User: Which surface of the putative HTH-type transcriptional regulator YdcR, from Pseudonocardiaceae, does this antibody Fv cover?

Target: MDANTAGMAVYERVAESIREDIRAGVLKPGDKLPGNRDLAEKYDVALGTAQKALRRLQDDGWLTATPAVGVFVNELPAETDRLDVAAELRELRQAVADLTERVQRIEEGTGES

Starting design: VH: QVQLQESGPGLVKPSETLSLTCTVSGFPVGERSWHWVRQAPGKGLEWLGVIELERSTEYNTPFTSRLTISVDTSKNQFSLKLSSVTAADTAVYYCARLNSGLLSHWGQGTLVTVSS VL: EIVLTQSPDFQSVTPKEKVTITCRASQSVEDELHWYQQKPDQSPKLLIKHASTLESGIPSRFSGSGSGTDFTLTINSLEAEDAATYYCQQFFTDQTTFGQGTKLEIK

Structure prediction before any mutation:
Amino acid sequence: MDANTAGMAVYERVAESIREDIRAGVLKPGDKLPGNRDLAEKYDVALGTAQKALRRLQDDGWLTATPAVGVFVNELPAETDRLDVAAELRELRQAVADLTERVQRIEEGTGES
Amino acid sequence: QVQLQESGPGLVKPSETLSLTCTVSGFPVGERSWHWVRQAPGKGLEWLGVIELERSTEYNTPFTSRLTISVDTSKNQFSLKLSSVTAADTAVYYCARLNSGLLSHWGQGTLVTVSS
Amino acid sequence: EIVLTQSPDFQSVTPKEKVTITCRASQSVEDELHWYQQKPDQSPKLLIKHASTLESGIPSRFSGSGSGTDFTLTINSLEAEDAATYYCQQFFTDQTTFGQGTKLEIK
């Protein structure tokens, strides 16, 4: 961020830093995050900013708060999910191609019959 | 031992840019957040802004159009520029280090007078 | 913006008296309220952190209390060296703010 990027909220930068650590494996699924004050200290931000960042990450499915225990890293919505979507898209494309061919045969047969 | 020292011109003409530098000793400037605070004669403390650990900045709302805070890691310094100054900007300017949510280390302060 | 309002603005005090200074926040800052002492021609000095925790090296006659919106700094037996201006500061938001200050003078 330059001094000129007034639209970027500090809590979003903190949230993105945490997401990067999760993607890089520095924070692993099941890991416990530091408490709000320790997190604010780590990132040199206000306590309310750290709270917002954690809430955003929980809302987006990256973290889960367990009452009286702590905040934990979730299993990522993963490369596995993206691979599954890609496989499903390939299957759908093949199904559409097959259906198109079948419709063409039906249309041709109807015209002869 | 962490030490902070402000430097820059003590006199600035109206409409010009006030420019100050804080030299940091005993601690790498890139590893903490750094603040500027000022105090007009006989008045209270007024927070100006911060440059944060990842070099983003936050400025006190009245100053967002005039204030720039930057870091020079090669000189272990951070700086303040305040444009379009008026007599209302006459103040002692302090630099300070944030540590664990607290402004625990302050420079000695430098008086800047805005006058014709 | 979180506004911090201190009371009183000024107080003339006798040594050995108990002195109470208040700080009220316009919205909750939880316990992210800190107290600073500033003597003439000096930089501010941290006294109390997180509403009630005494900074290392600060005399035990100083104490702090409160949470949320209402906070108090107490000097239990004032000494001459305590003549100074006192500020509260919140760092619950990235837009940190200071109270307007309370000046204590010795009678």

Advisor: It covers the target's Asp44–Val45–Ala46 loop, the flanking helices that bear Arg37 and Leu47, and a helical patch around Val10. All structures and outcomes here are computed, not measured. Binder residues carry H: or L: for the heavy or light chain, and target residues have no prefix. Numbering is sequential along each chain.

User: Would you expect L:Phe91Ile to loosen the binder's hold?

Advisor: Yes, the predicted hold is far looser. In CDR-L3, the ring of L:Phe91 rests against Val45 and Ala46. Isoleucine is also hydrophobic but may fit poorly in this setting, although the variant has no reliable pose to show how. The starting design remains the current lead.

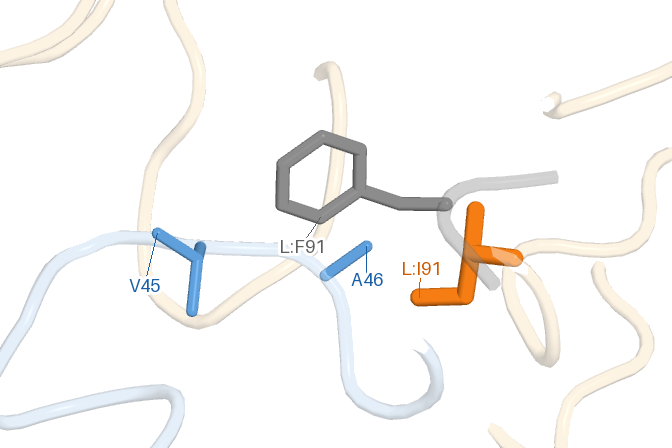
L:Phe91Ile beside Val45 and Ala46, with the old side chain gray, the new one orange and target residues blue. Dashes in these pictures mark polar contacts in a single prediction; a bond that most other predictions lack is treated as absent in the text.

User: Does H:Arg32Asn favour or disfavour binding?

Advisor: It is predicted to disfavour binding and is dropped. H:Arg32, in CDR-H1, only grazes Asp44, and the variant cannot be placed with confidence. Losing a positive charge near that carboxylate is a possible cause.

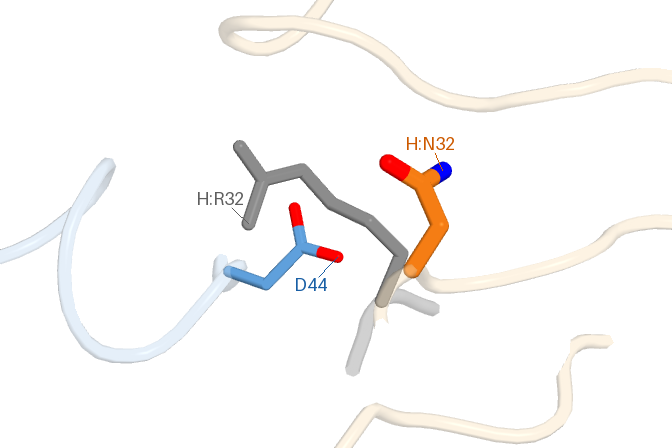
H:Arg32Asn with the target's Asp44.

User: Is H:Ser56Asp + L:Glu32Lys better, worse or a tie?

Advisor: Worse, by prediction, so neither edit stays. H:Ser56 in CDR-H2 brushes Arg13, while L:Glu32 in CDR-L1 forms a salt bridge with Arg37 and lies against Leu47. Lysine could turn that attraction into repulsion, but the new pose is uncertain and the edits' effects cannot be separated.

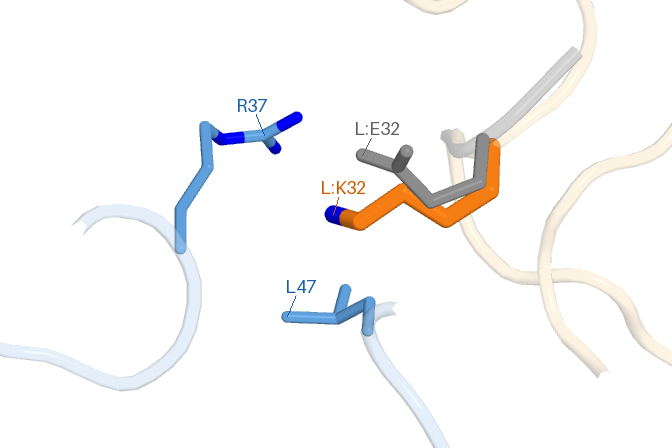
L:Glu32Lys near Arg37 and Leu47, with the variant laid onto the earlier design's pose.

User: Which way does affinity move with H:Glu54Asp?

Advisor: Predicted affinity moves upward, and this variant becomes the current lead. The CDR-H2 glutamate hydrogen-bonds to Ser17, whereas aspartate forms a salt bridge with Arg13 and touches Met1. The charge is unchanged, so the shorter side chain probably positions it better.

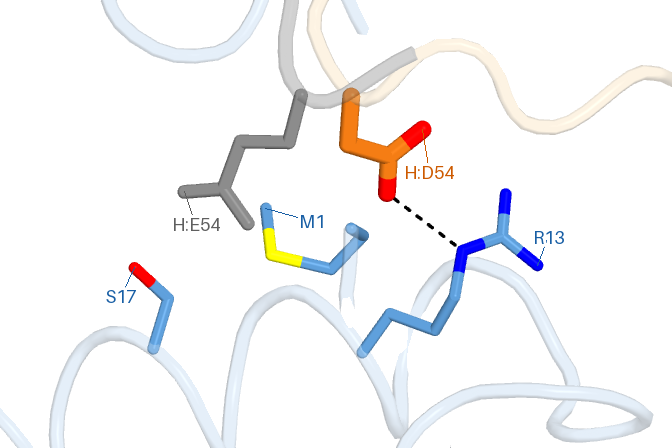
H:Glu54Asp with Met1, Arg13 and Ser17.

User: Should H:Glu52Phe weaken the grip on the target?

Advisor: No, the modelled grip tightens, and the edit is kept. In the current lead, this CDR-H2 glutamate touches Val10 and pairs with Arg13. Phenylalanine gives up the salt bridge but reaches both Val10 and Val45. Covering those nonpolar side chains seems worth more, perhaps because H:Asp54 already offers Arg13 a partner.

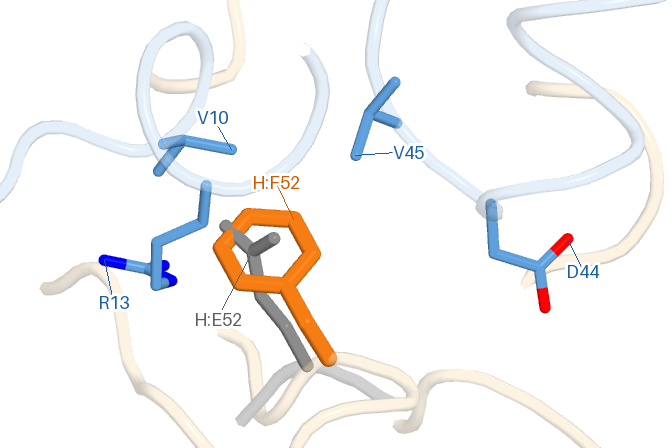
H:Glu52Phe among Val10, Arg13, Asp44 and Val45.

User: Comment on whether H:Ser33Tyr + H:Asn99Tyr favours binding.

Advisor: It strongly disfavours predicted binding, and the current lead stands. H:Ser33 in CDR-H1 nestles against Asp44, with hydrogen bonds involving each residue's backbone. H:Asn99 in CDR-H3 has no lasting target contact. Bulky rings may crowd the loop, but no dependable pose emerges, and this pair alone cannot assign blame.

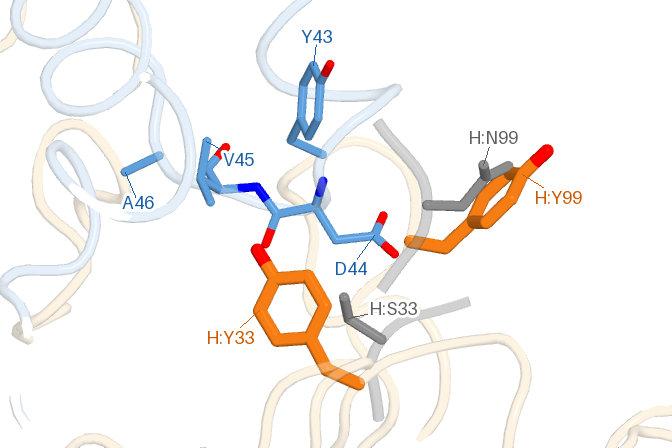
H:Ser33Tyr + H:Asn99Tyr beside Tyr43, Asp44, Val45 and Ala46.

User: Tag L:Phe91Trp as better, worse or a tie.

Advisor: Worse in the predictions, so it is set aside. Tryptophan lies against Val45 and Ala46 just as phenylalanine does, so the contacts do not explain the loss. The larger ring may be harder to accommodate.

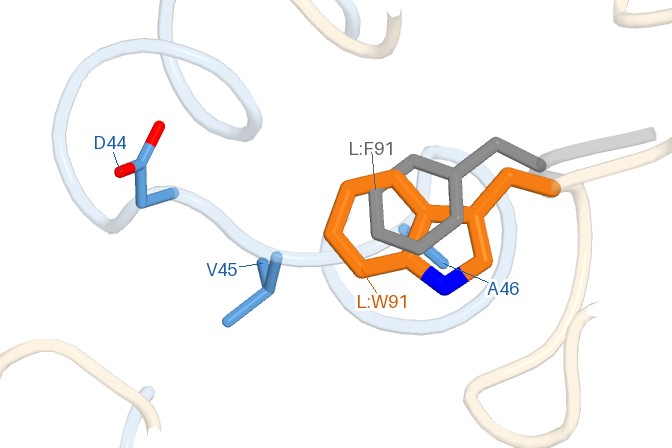
L:Phe91Trp with Asp44, Val45 and Ala46.

User: Where does affinity go with H:Phe52Leu?

Advisor: Computed affinity stays about where it is. Leucine keeps the Val10 contact but loses Val45. Elsewhere, H:Glu58 comes against Val10 and H:Ser33 loses its packing with Asp44. Either hydrophobic side chain apparently serves here, and the current lead retains phenylalanine.

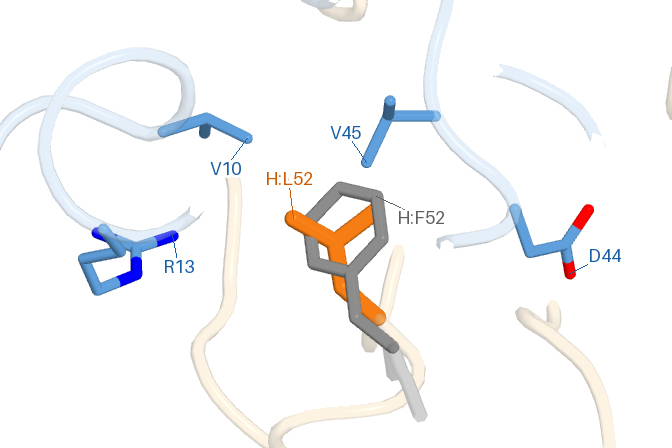
H:Phe52Leu among Val10, Arg13, Asp44 and Val45.

User: Would you expect H:Leu53Ile + H:Leu98Gly to loosen the hold?

Advisor: No, it is predicted to tighten it, and both edits join the current lead. In CDR-H2, H:Leu53 touches Tyr43 and Asp44, while isoleucine keeps only Asp44. In CDR-H3, H:Leu98 presses against Asp44, which glycine scarcely reaches.

Meanwhile, H:Ser100 trades its packing against Glu41 for hydrogen bonds to the backbones of Ala40 and Val45, and from its own backbone to Asp44. H:Ser33 loses its packing with Asp44 and its bond to that residue's backbone. Reduced bulk may let CDR-H3 settle into better hydrogen bonding, though neither edit can be credited alone.

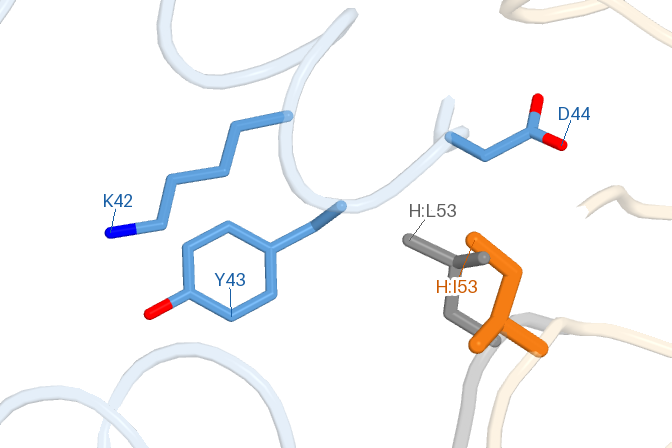
H:Leu53Ile beside Lys42, Tyr43 and Asp44.

User: Does H:Ser100Tyr help or hinder binding?

Advisor: It greatly hinders predicted binding, so serine stays. Tyrosine keeps the backbone bond to Asp44 and leans on Glu41, but loses the bonds to the Ala40 and Val45 backbones. Its hydroxyl probably sits too far out to replace serine's.

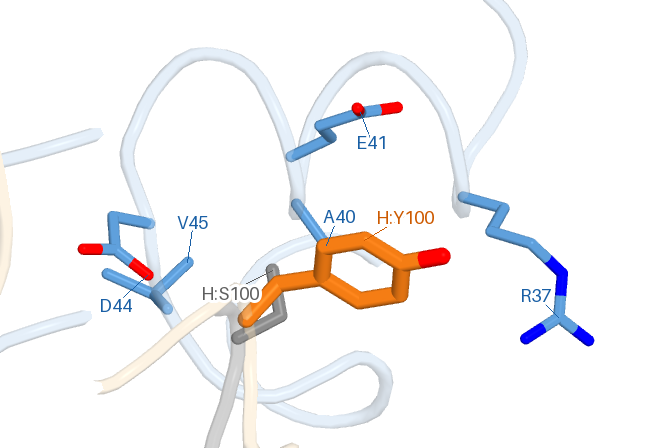
H:Ser100Tyr with Arg37, Ala40, Glu41, Asp44 and Val45.

User: How does L:Asp31Tyr + L:Phe92Val rate: better, worse or a tie?

Advisor: Worse, as modelled, and both are dropped. In CDR-L1, tyrosine forfeits the salt bridge from L:Asp31 to Arg37 and finds no stable contact. In CDR-L3, valine preserves the backbone-to-backbone hydrogen bond with Gly48 but loses the ring's packing against Leu47, Gly48 and Gln51. Either loss could matter.

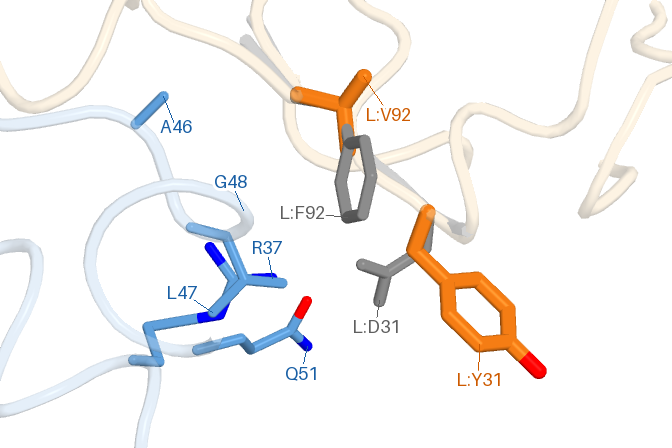
L:Asp31Tyr + L:Phe92Val with Arg37, Ala46, Leu47, Gly48 and Gln51.

User: Which direction does affinity take with H:Arg32Asn on the current lead?

Advisor: Downward again, in the predictions, so arginine stays. Both residues make only glancing contact with Asp44, which leaves the result unexplained. Longer-range attraction between arginine and the acidic target residues nearby would fit both variants.

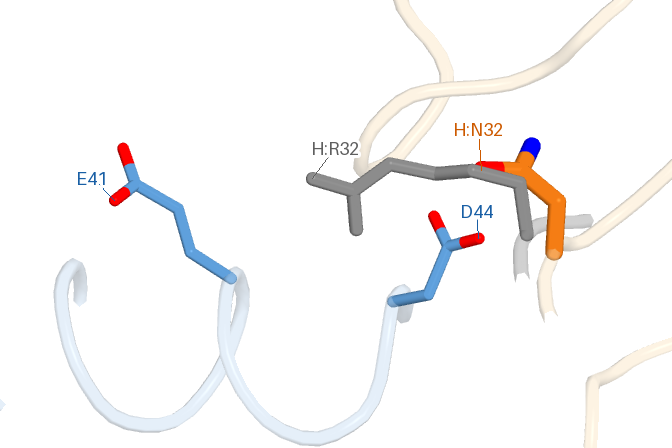
H:Arg32Asn with Glu41 and Asp44.

User: Would L:Phe91Val slacken the binder's hold?

Advisor: No, the computed hold tightens, and the edit is carried forward. In the current lead, phenylalanine rests only against Ala46. Valine skims Ala46 and Leu47, while nearby L:Asp94 gains packing against Ala46. A smaller residue may let CDR-L3 sit closer. Yet the similar isoleucine fares far worse in the starting design, so exact shape or the intervening edits may matter as well as size.

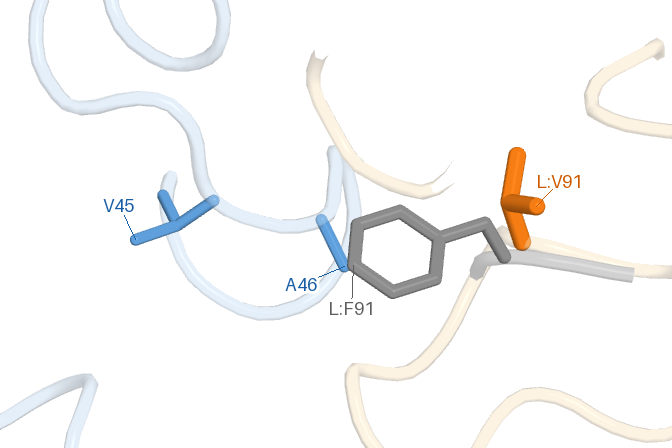
L:Phe91Val beside Val45 and Ala46.

User: Is H:Ser33Tyr alone favourable or unfavourable for binding?

Advisor: It is predicted to be highly unfavourable and is discarded. Serine hydrogen-bonds to Asp44 through both backbone and side chain, whereas the variant has no trustworthy pose. Tyrosine is therefore damaging here even without H:Asn99Tyr, plausibly through crowding.

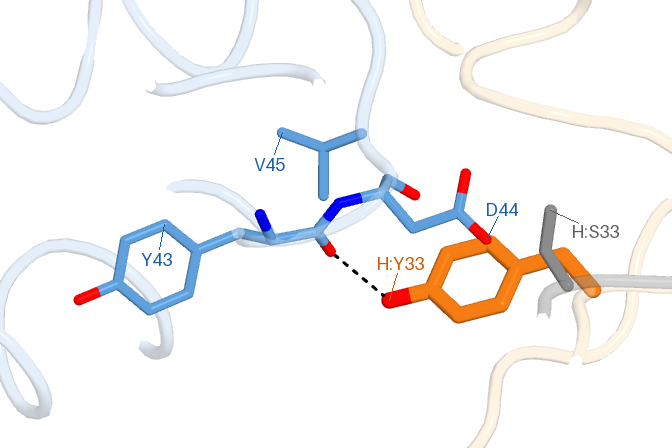
H:Ser33Tyr with Tyr43, Asp44 and Val45.

User: Better, worse or a tie for H:Pro28Ser?

Advisor: Roughly a predicted tie, so proline stays. Neither residue at this CDR-H1 position contacts the target consistently, which may explain the indifference.

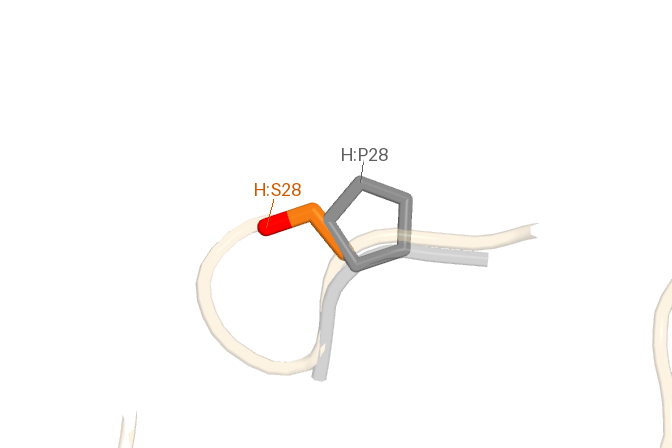
H:Pro28Ser, with no target residue close enough to be drawn.

User: How does affinity shift with H:Ser100Asp?

Advisor: Expected affinity falls, leaving the current lead unchanged. Aspartate touches Ala40 and keeps the backbone bond to Asp44, but loses serine's bonds to the Ala40 and Val45 backbones, as tyrosine does. It also puts negative charge near Asp44, probably adding repulsion.

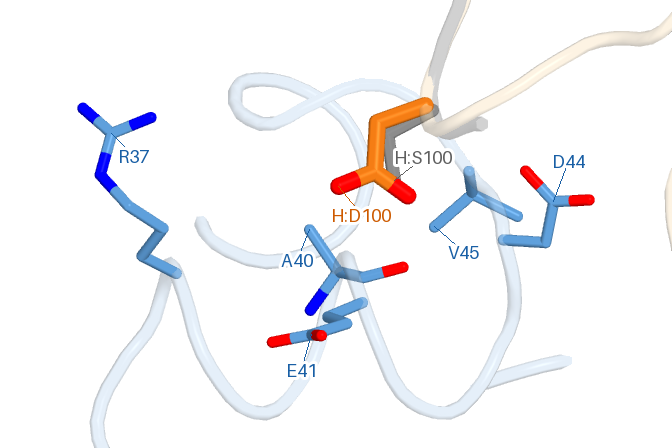
H:Ser100Asp with Arg37, Ala40, Glu41, Asp44 and Val45.

User: Which design is best overall?

Advisor: The one carrying H:Glu52Phe + H:Leu53Ile + H:Glu54Asp + H:Leu98Gly + L:Phe91Val. Its predicted binding is far better than the starting design's, and its interface is modelled with confidence.

Its sequence: VH: QVQLQESGPGLVKPSETLSLTCTVSGFPVGERSWHWVRQAPGKGLEWLGVIFIDRSTEYNTPFTSRLTISVDTSKNQFSLKLSSVTAADTAVYYCARGNSGLLSHWGQGTLVTVSS VL: EIVLTQSPDFQSVTPKEKVTITCRASQSVEDELHWYQQKPDQSPKLLIKHASTLESGIPSRFSGSGSGTDFTLTINSLEAEDAATYYCQQVFTDQTTFGQGTKLEIK

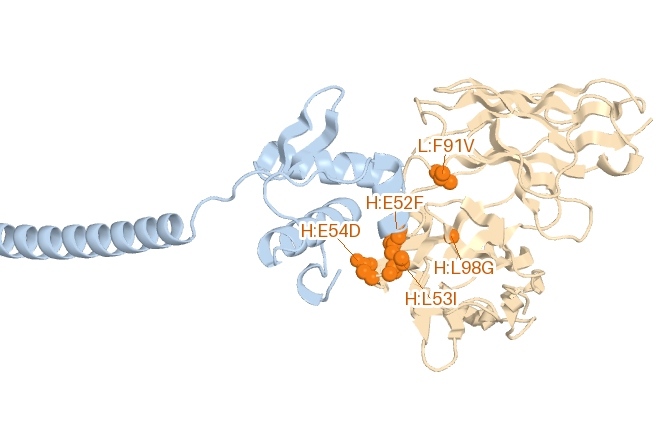
The whole final complex, with the target pale blue, the binder pale orange and side chains that differ from the start as orange spheres.

User: What does this target want from a binder?

Advisor: Around the Asp44 loop, the predictions favour small hydrogen-bonding residues, H:Ser33 and H:Ser100, with H:Arg32 nearby and H:Ile53 and H:Gly98 taken as a pair. Beside the loop, they favour a hydrophobic residue at H:52 over Val10, either phenylalanine or leucine, and the short acid H:Asp54 facing Arg13.

On the light chain, the preferred design pairs L:Glu32 with Arg37, lays the aromatic L:Phe92 across Leu47, Gly48 and Gln51, and hydrogen-bonds through L:Glu30 to Gln51 and L:Asp94 to Ala46 and Thr49, though no variant isolates these contributions. Compact valine suits L:91 once the heavy-chain edits are present.

The predictions argue against tyrosine at H:33 or H:100, an acid at H:100, asparagine at H:32, and tryptophan or isoleucine at L:91 in the backgrounds tried. More tentatively, they discourage removing the acids facing Arg37 or the ring at L:92.